Researcher: The target is an AMMECR1 domain-containing protein from Mesangiospermae: MVVATEEMAVYCFDTLVAHYSGEQPPPPAFEEGVHPLFVTWKKATNGSEPRLRGCIGTLEPRQIVSGFKDYALTSALRDRRFSPIQSKELPYLECTVSILTEYEIALNHLDWEVGKHGLIIEFTDPDYNVRRSGTYLPEVAAHEGWTQLETIDSLMRKAGYNGTITESLRKKIRVTRYQSTLYTMHYGEYTAYVKKNRGEINGAPIVNGFKPGQ

The starting minibinder is: EEVIDVEEVEEEFKEKYGAELRINPNAYGDPEYFDAKVYIDGKSRPNVTFDELIEIVKELGLESLIRR

The two are predicted to dock like this:
Amino acid sequence: MVVATEEMAVYCFDTLVAHYSGEQPPPPAFEEGVHPLFVTWKKATNGSEPRLRGCIGTLEPRQIVSGFKDYALTSALRDRRFSPIQSKELPYLECTVSILTEYEIALNHLDWEVGKHGLIIEFTDPDYNVRRSGTYLPEVAAHEGWTQLETIDSLMRKAGYNGTITESLRKKIRVTRYQSTLYTMHYGEYTAYVKKNRGEINGAPIVNGFKPGQ
Amino acid sequence: EEVIDVEEVEEEFKEKYGAELRINPNAYGDPEYFDAKVYIDGKSRPNVTFDELIEIVKELGLESLIRR
């Protein structure tokens, strides 16, 4: 059973910090594997609740060393919903690493748990006789306050179905449920980790060149 | 490819119209999986795709904030 770890979040921060210095990150301190993964950056200032600052990943299994490196940068710099993260923002960031696990074919459209499972649905659109699919990540239904049924209907719409949703159609959808394992690290925790585990590498903490507001 | 900054859009909307716009992405920025809830003037719309969000920004007269 794979678990998202502190070292994975450290590697994402190392990657981003190294990018601003034009360097490569130190080698990762976690074991290689092949999993779907996401990297999420959130930013909070003035004690406010953190807001999404970027999040990119893949639902296709990916080698996680190269995957976390690639998606740490893509999420920070090339999320089309946000301007690229600047080095002066680092003190306000938190990183969440996510690995998607425990994929199971559900027994029916209600055989899953809000707040625990993400969903992949597949079905034939009876109006056009085409296959449609859609995915919700595990936090979506809980964040929206949806029931299982509301979530399934919403996901059928997201998949492109615009016809009448009947109980007969709901019972025909193929539902795959899955889970995620997450680890969240704030920049302060990252710098504490670096100081504890690397000491004064090069005579100063690796983050010396990154001041708030620069 | 079109790029925006949702916080910048929210801020400019408030300055231009004196009203609240909230763009709350629900998870991940990959366009294939992008899903946002947009709130304007007491109404919300879930499941807004990135292309739809771009069209909303244009309809609101904020297309100068869309970058390529």
């Amino acid at each position: 059973m794979v678990v998202a770890t502190e070292e994975m979040a450290v590697y994402c921060f190392d990657t981003l910090v190294a990018h601003y210095s034009g360097e490569q990150p130190p080698p990762p301190a976690f074991e290689e594997g092949v999993h779907p993964l996401f990297v999420t950056w959130k930013k909070a200032t003035n004690g406010s609740e953190p807001r999404l600052r970027g999040c990119i990943g893949t639902l296709e299994p990916r080698q996680i060393v190269s995957g976390f490196k690639d998606y740490a940068l893509t999420s920070a710099l090339r999320d089309r919903r946000f301007s690229p993260i600047q080095s002066k923002e680092l003190p306000y960031l938190e990183c969440t690493v996510s690995i998607l696990t425990e994929y199971e074919i559900a027994l029916n459209h209600l055989d899953w748990e809000v707040g625990k499972h993400g969903l992949i649905i597949e079905f034939t659109d009876p109006d056009y006789n085409v296959r449609r699919s859609g995915t919700y990540l595990p936090e979506v239904a809980a964040h929206e306050g949806w029931t299982q049924l509301e979530t399934i209907d919403s996901l059928m719409r997201k998949a492109g179905y615009n016809g009448t949703i009947t109980e007969s159609l709901r019972k025909k959808i193929r539902v795959t449920r899955y889970q995620s394992t997450l680890y969240t690290m704030h920049y302060g925790e990252y710098t504490a980790y670096v100081k504890k585990n690397r000491g004064e590498i090069n005579g100063a903490p690796i983050v010396n060149g990154f001041k708030p507001g620069q | 490819e079109e790029v925006i900054d949702v916080e910048e859009v929210e801020e400019e909307f408030k300055e231009k119209y004196g009203a609240e716009l909230r763009i709350n992405p629900n998870a991940y920025g990959d366009p294939e999986y992008f899903d946002a809830k947009v709130y304007i003037d007491g109404k919300s719309r879930p499941n807004v795709t990135f292309d739809e969000l771009i069209e909303i920004v244009k309809e609101l007269g904020l297309e100068s904030l869309i970058r390529r």

Modeller: All structures and effects on binding here are computed, not measured, and reflect how a structure prediction model judges the interface.

Researcher: What does D5I do in the binder's opening loop?

Modeller: Predicted affinity falls sharply. Binder Asp5 hydrogen-bonds to the backbone and side chain of target Ser83. An isoleucine side chain cannot do this, which may be why the variant has no reliable placement.

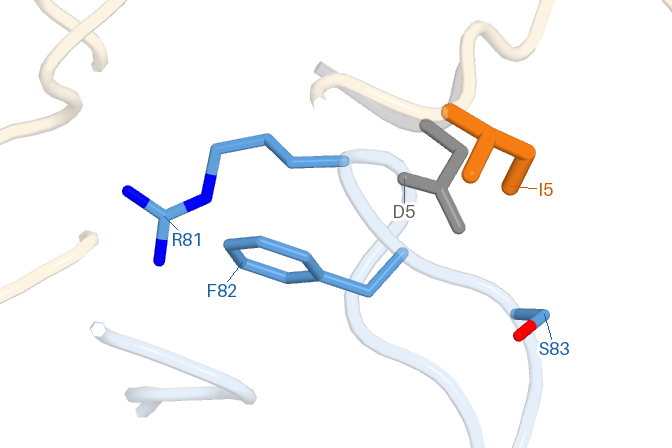
D5I, with the old side chain gray, the new one orange, and target Arg81, Phe82 and Ser83 blue. The close-ups each come from a single predicted structure, whose polar contacts are dashed; a bond that most other predictions lack is treated as absent in the text.

Researcher: And I4R, next door?

Modeller: It is predicted to be very harmful. Binder Ile4 lies against target Arg81 and forms backbone hydrogen bonds with target Arg80 and Phe82. The variant's pose is uncertain, but repulsion from those two arginines is plausible.

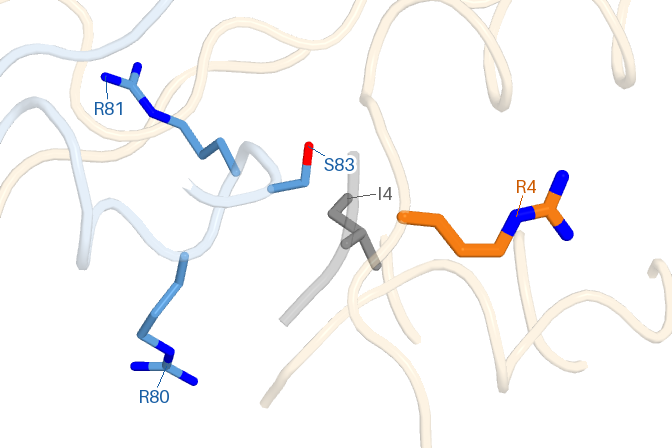
I4R laid onto the template's pose, beside target Arg80, Arg81 and Ser83.

Researcher: What about D5E together with V6A, in the first helix?

Modeller: Predicted affinity drops steeply, leaving no dependable pose. Glutamate lengthens the side chain that bonds to target Ser83, while alanine trims binder Val6, which rests against target Arg81 and Phe82. Either change could be responsible.

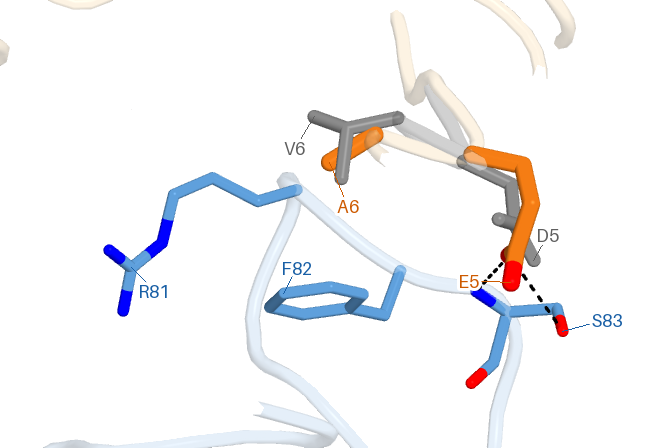
D5E and V6A near target Arg81, Phe82 and Ser83.

Researcher: How does Y28P fare, in the binder's central loop?

Modeller: It is predicted to be helpful, and this variant replaces the starting design as the template for further changes. Binder Tyr28 contacts target Phe38, Cys55 and Leu137 and hydrogen-bonds to Glu139, whereas proline only grazes that patch. Binder Asp30 and Tyr33 gain contacts with target Lys158, though binder Asn47 loses its hydrogen bonds. Proline may stiffen the loop in a useful shape.

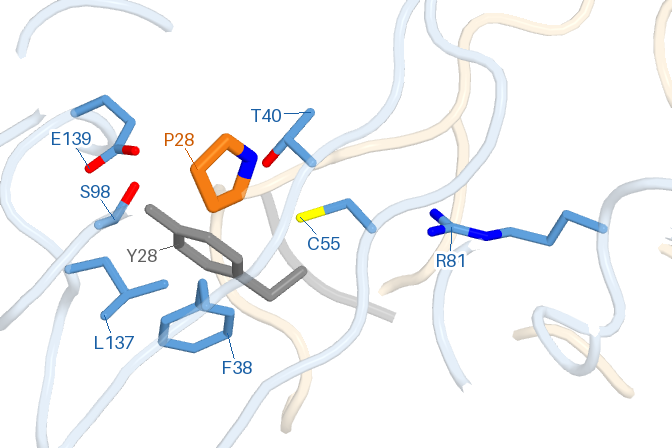
Y28P among target residues including Phe38, Cys55, Leu137 and Glu139.

Researcher: Back in the opening loop, what about D5S?

Modeller: Predicted affinity falls. Serine only brushes target Ser83, without aspartate's hydrogen bonds, and binder Glu7 loses its salt bridge to target Arg51. Being polar seems insufficient here.

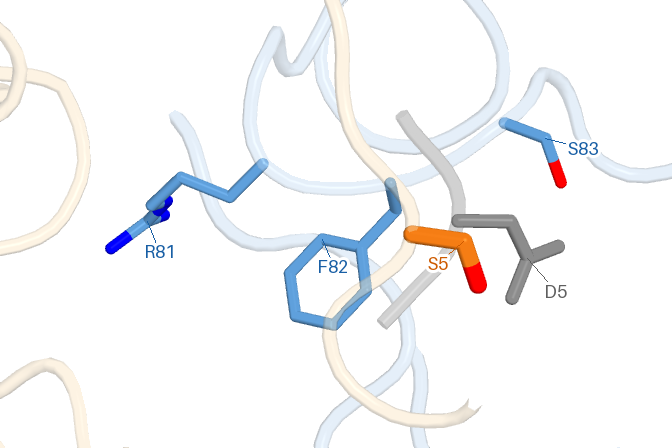
D5S beside target Arg81, Phe82 and Ser83.

Researcher: And E10Y, in the first helix?

Modeller: The change is predicted to be very harmful. Binder Glu10 forms a salt bridge with target Arg51, which neutral tyrosine cannot replace. That is a possible cause, though the variant cannot be placed with confidence.

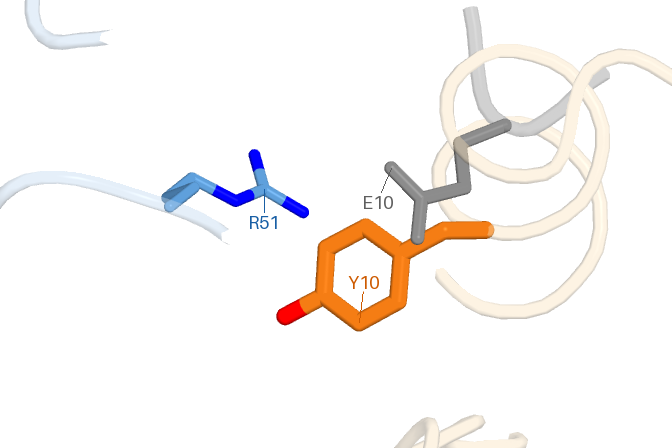
E10Y beside target Arg51.

Researcher: What happens with E1R at the binder's tip, plus D30E in the central loop?

Modeller: The pair is predicted to be harmless but no improvement, so the template stays. Binder Arg1 puts a like charge near target Arg80, where Glu1 makes a salt bridge. Binder position 30 trades its bridge to target Lys158 for contact with Gly57, while binder Pro28 settles against target Phe38 and Leu137. Gains and losses may cancel.

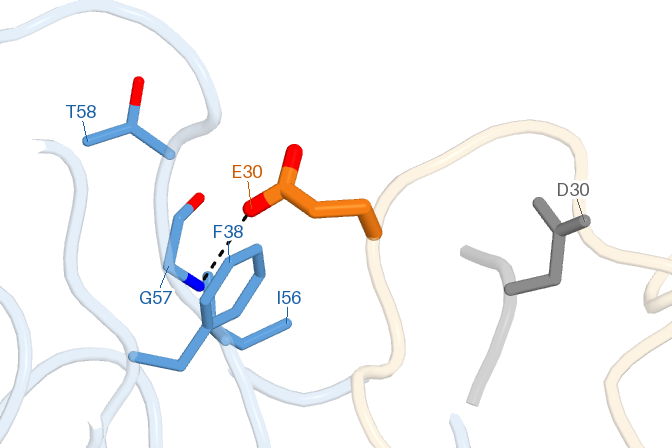
D30E, with the old binder laid onto the new pose, near target Phe38, Ile56, Gly57 and Thr58.

Researcher: What about D5S combined with P25R, in the central loop?

Modeller: Predicted affinity falls a long way, and no trustworthy pose emerges. Binder Pro25 nestles against target Leu52, Arg81 and Phe82, where a long, positive side chain may fit poorly. Since D5S alone costs less, P25R probably adds to the damage.

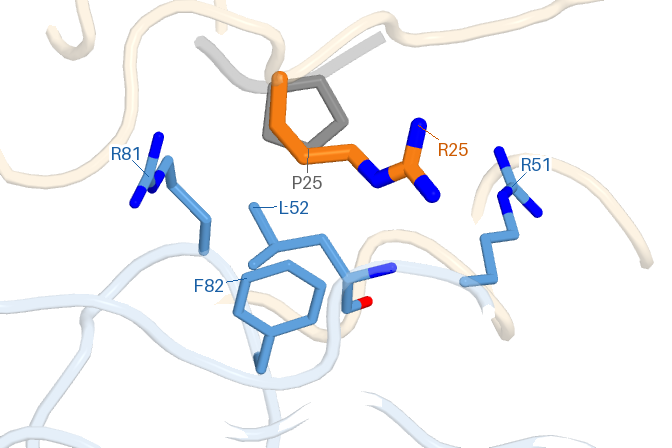
P25R laid onto the template's pose, near target Arg51, Leu52, Arg81 and Phe82.

Researcher: And E7Y in the first helix, with I23F in the first strand?

Modeller: Predicted affinity rises, and both changes enter the template. Binder Tyr7 gives up glutamate's salt bridge to target Arg51, but lies against Arg51 and Phe82 and hydrogen-bonds to the target's Leu52 backbone. Binder Phe23 makes only faint contact, losing isoleucine's backbone bond to target Arg51.

The pose also shifts: the backbones of binder Glu2 and Ala27 bond to target Arg80 and Arg81 respectively, while binder Asp5 leaves target Ser83. Neither change can be credited alone.

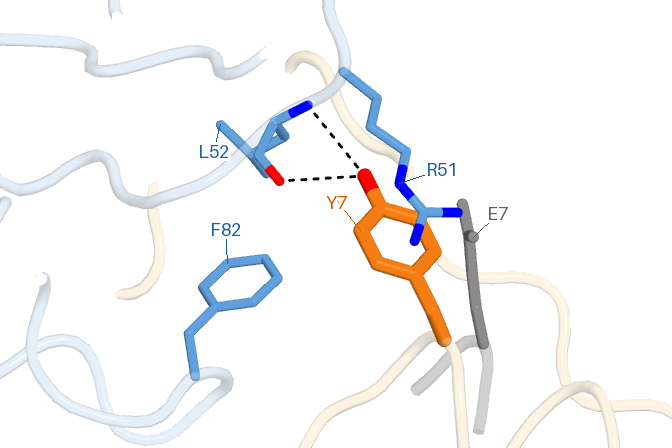
E7Y, with the old binder laid onto the new pose, beside target Arg51, Leu52 and Phe82.

Researcher: What does E2Q do in the opening loop?

Modeller: It is predicted to be harmful. Binder Gln2 lacks the backbone bond that Glu2 makes to target Arg80, and binder Glu1 loses its salt bridge there too. Negative charge may help hold this end of the binder against the arginine.

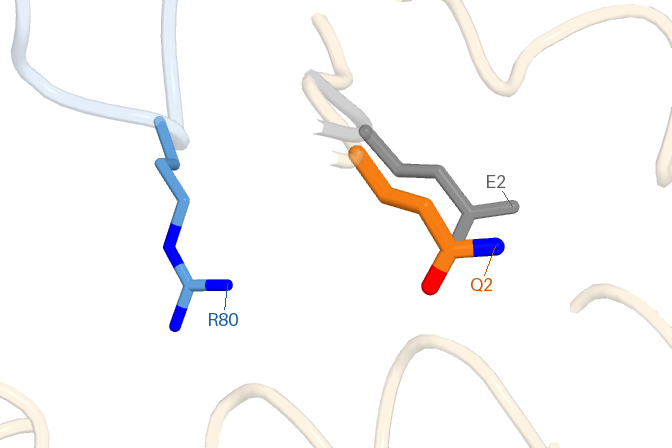
E2Q beside target Arg80.

Researcher: And Y33Q, in the central loop?

Modeller: This is predicted to be helpful and joins the template. Binder Tyr33 leans on target Phe38 and Leu59, whereas glutamine only skims the surface. The backbone of binder Glu32 gains a hydrogen bond to target Lys158, so removing the ring may let the loop sit better.

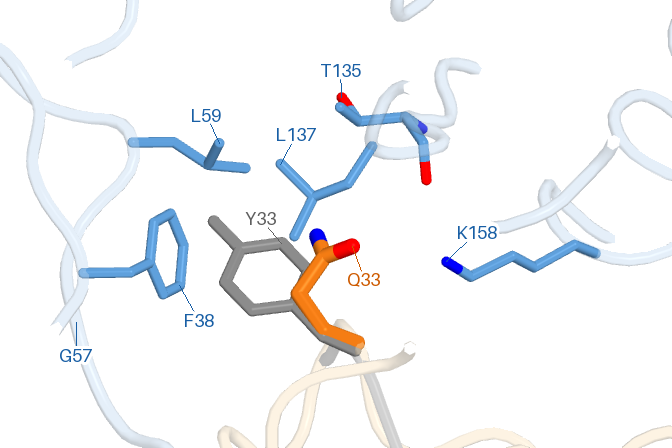
Y33Q among target residues including Phe38, Leu59, Leu137 and Lys158.

Researcher: What if P28Y puts the original tyrosine back in that loop?

Modeller: Predicted affinity falls. Binder Pro28 now fits against target Phe38, Cys55 and Leu137, while tyrosine meets Leu137, Glu139 and Val140. The binder shifts, regaining Asp5's bonds to target Ser83 but losing Glu2's bond to target Arg80. Proline is favored in both settings, consistent with a role in loop shape.

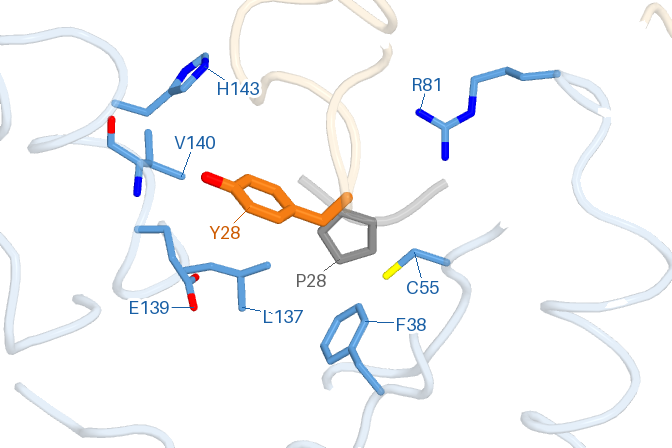
P28Y among target residues including Phe38, Cys55, Leu137, Glu139 and Val140.

Researcher: How about F34W, at that loop's end?

Modeller: It is predicted to be very harmful. Binder Phe34 rests against target Arg81, but tryptophan finds no lasting contact, and binder Pro25 and Asn26 part from target His143. The larger ring may not fit the same space.

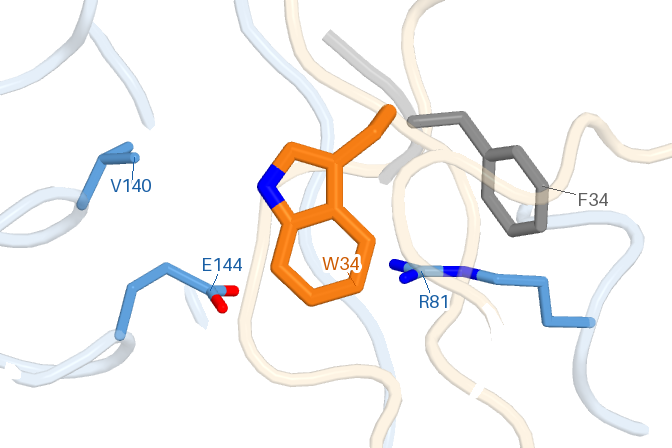
F34W near target Arg81, Val140 and Glu144.

Researcher: And D30L, in the same loop?

Modeller: Predicted affinity falls heavily. Binder Asp30 now touches target Ile56 and hydrogen-bonds to the backbone of target Gly57. Leucine keeps the contact but loses the bond, suggesting that the polar group matters. That fits the tolerance of glutamate in the earlier pair.

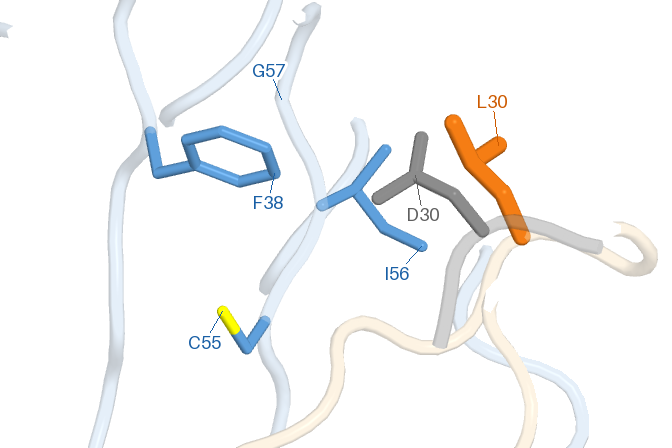
D30L near target Phe38, Cys55, Ile56 and Gly57.

Researcher: What about N24D, in the first strand?

Modeller: Predicted affinity drops sharply. Binder Asn24 touches target His143, and aspartate actually gains a hydrogen bond there. However, binder Pro25 loses contact with His143, and binder Asn26 with target Glu139. The added charge may be unwelcome near the target's acidic Glu139 and Glu144.

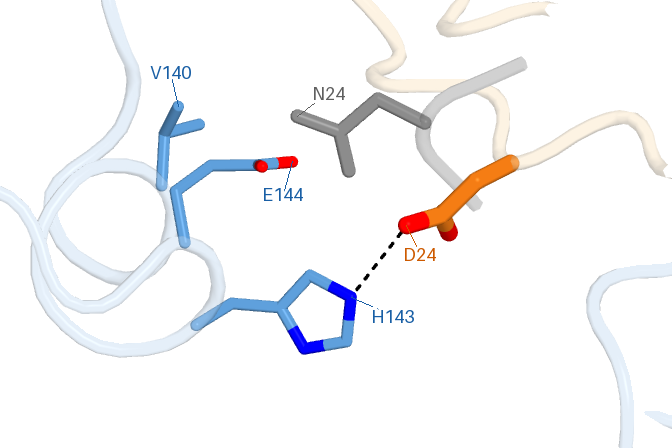
N24D beside target Val140, His143 and Glu144.

Researcher: And N24E at the same position?

Modeller: It is predicted to be harmful, though less so. Binder Glu24 hardly reaches target His143, the pose moves, and binder Pro25 separates from target Leu52 and His143. Charge may again be the problem, with the longer side chain better able to turn away.

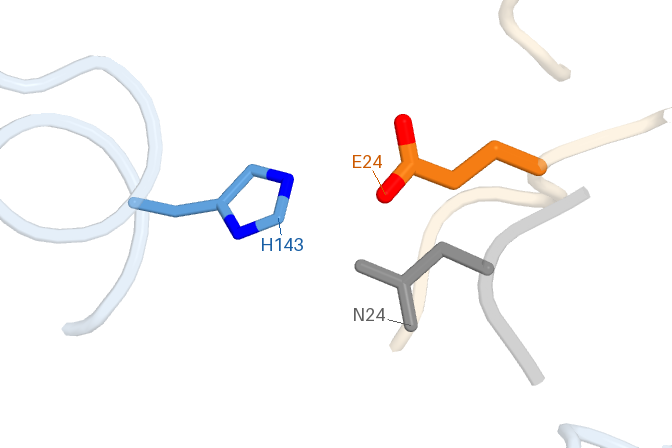
N24E, with the old binder laid onto the new pose, beside target His143.

Researcher: What does N26S do in the central loop?

Modeller: Predicted affinity falls. Binder Asn26 lies against target Glu139 and His143, whereas serine bonds through its backbone to target Arg81 in a shifted pose. Binder Asn24 and Pro25 also lose His143, suggesting that this stretch engages the target helix as a unit.

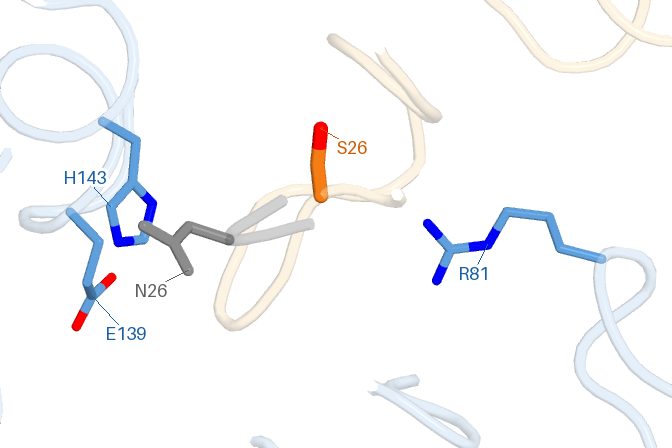
N26S near target Arg81, Glu139 and His143.

Researcher: And V3S, in the opening loop?

Modeller: It is predicted to be harmful. Both valine and serine contact target Arg80, although binder Asn26 loses touch with target Glu139. The local contacts do not explain the result.

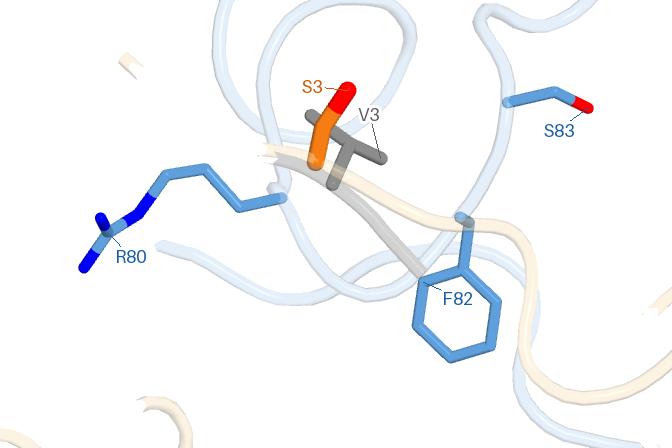
V3S near target Arg80, Phe82 and Ser83.

Researcher: Which design is best overall?

Modeller: The template carrying E7Y, I23F, Y28P and Y33Q, which has a confidently modelled interface and far higher predicted affinity than the start: EEVIDVYEVEEEFKEKYGAELRFNPNAPGDPEQFDAKVYIDGKSRPNVTFDELIEIVKELGLESLIRR

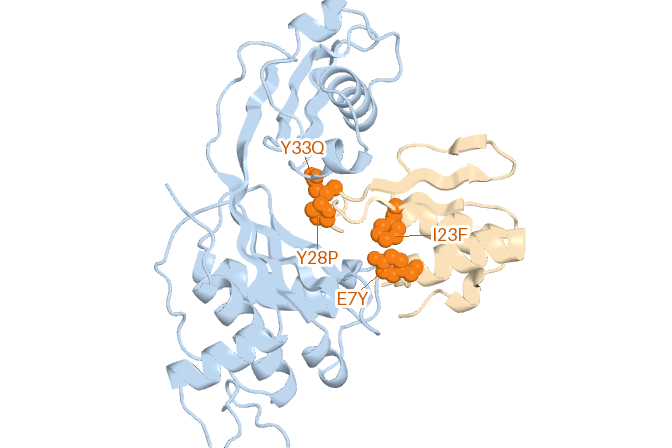
The final complex, with the target pale blue, the binder pale orange and the side chains changed by E7Y, I23F, Y28P and Y33Q as orange spheres.

Researcher: What does this target want from a binder?

Modeller: Around target Arg80, Arg81 and Phe82, the predictions favor backbone hydrogen bonds supported by the binder's acidic Glu2 and nonpolar Val3, Ile4, Val6 and Phe34. Binder Tyr7, beside target Arg51, is favored together with Phe23.

In the binder's central loop, they favor rigid Pro28 against target Phe38, Cys55 and Leu137, an acidic residue at 30 near target Gly57, and glutamine over tyrosine at 33. Neutral amides at binder positions 24 and 26 suit the target helix bearing His143.

The predictions argue against arginine at binder position 4 and probably 25, acids at 24, leucine at 30 and tryptophan at 34. They also favor keeping binder Asp5 and Glu10, though that evidence comes from the earlier pose. Extra bulk or one new hydrogen bond does not ensure higher predicted affinity, so each change needs judging across the whole interface.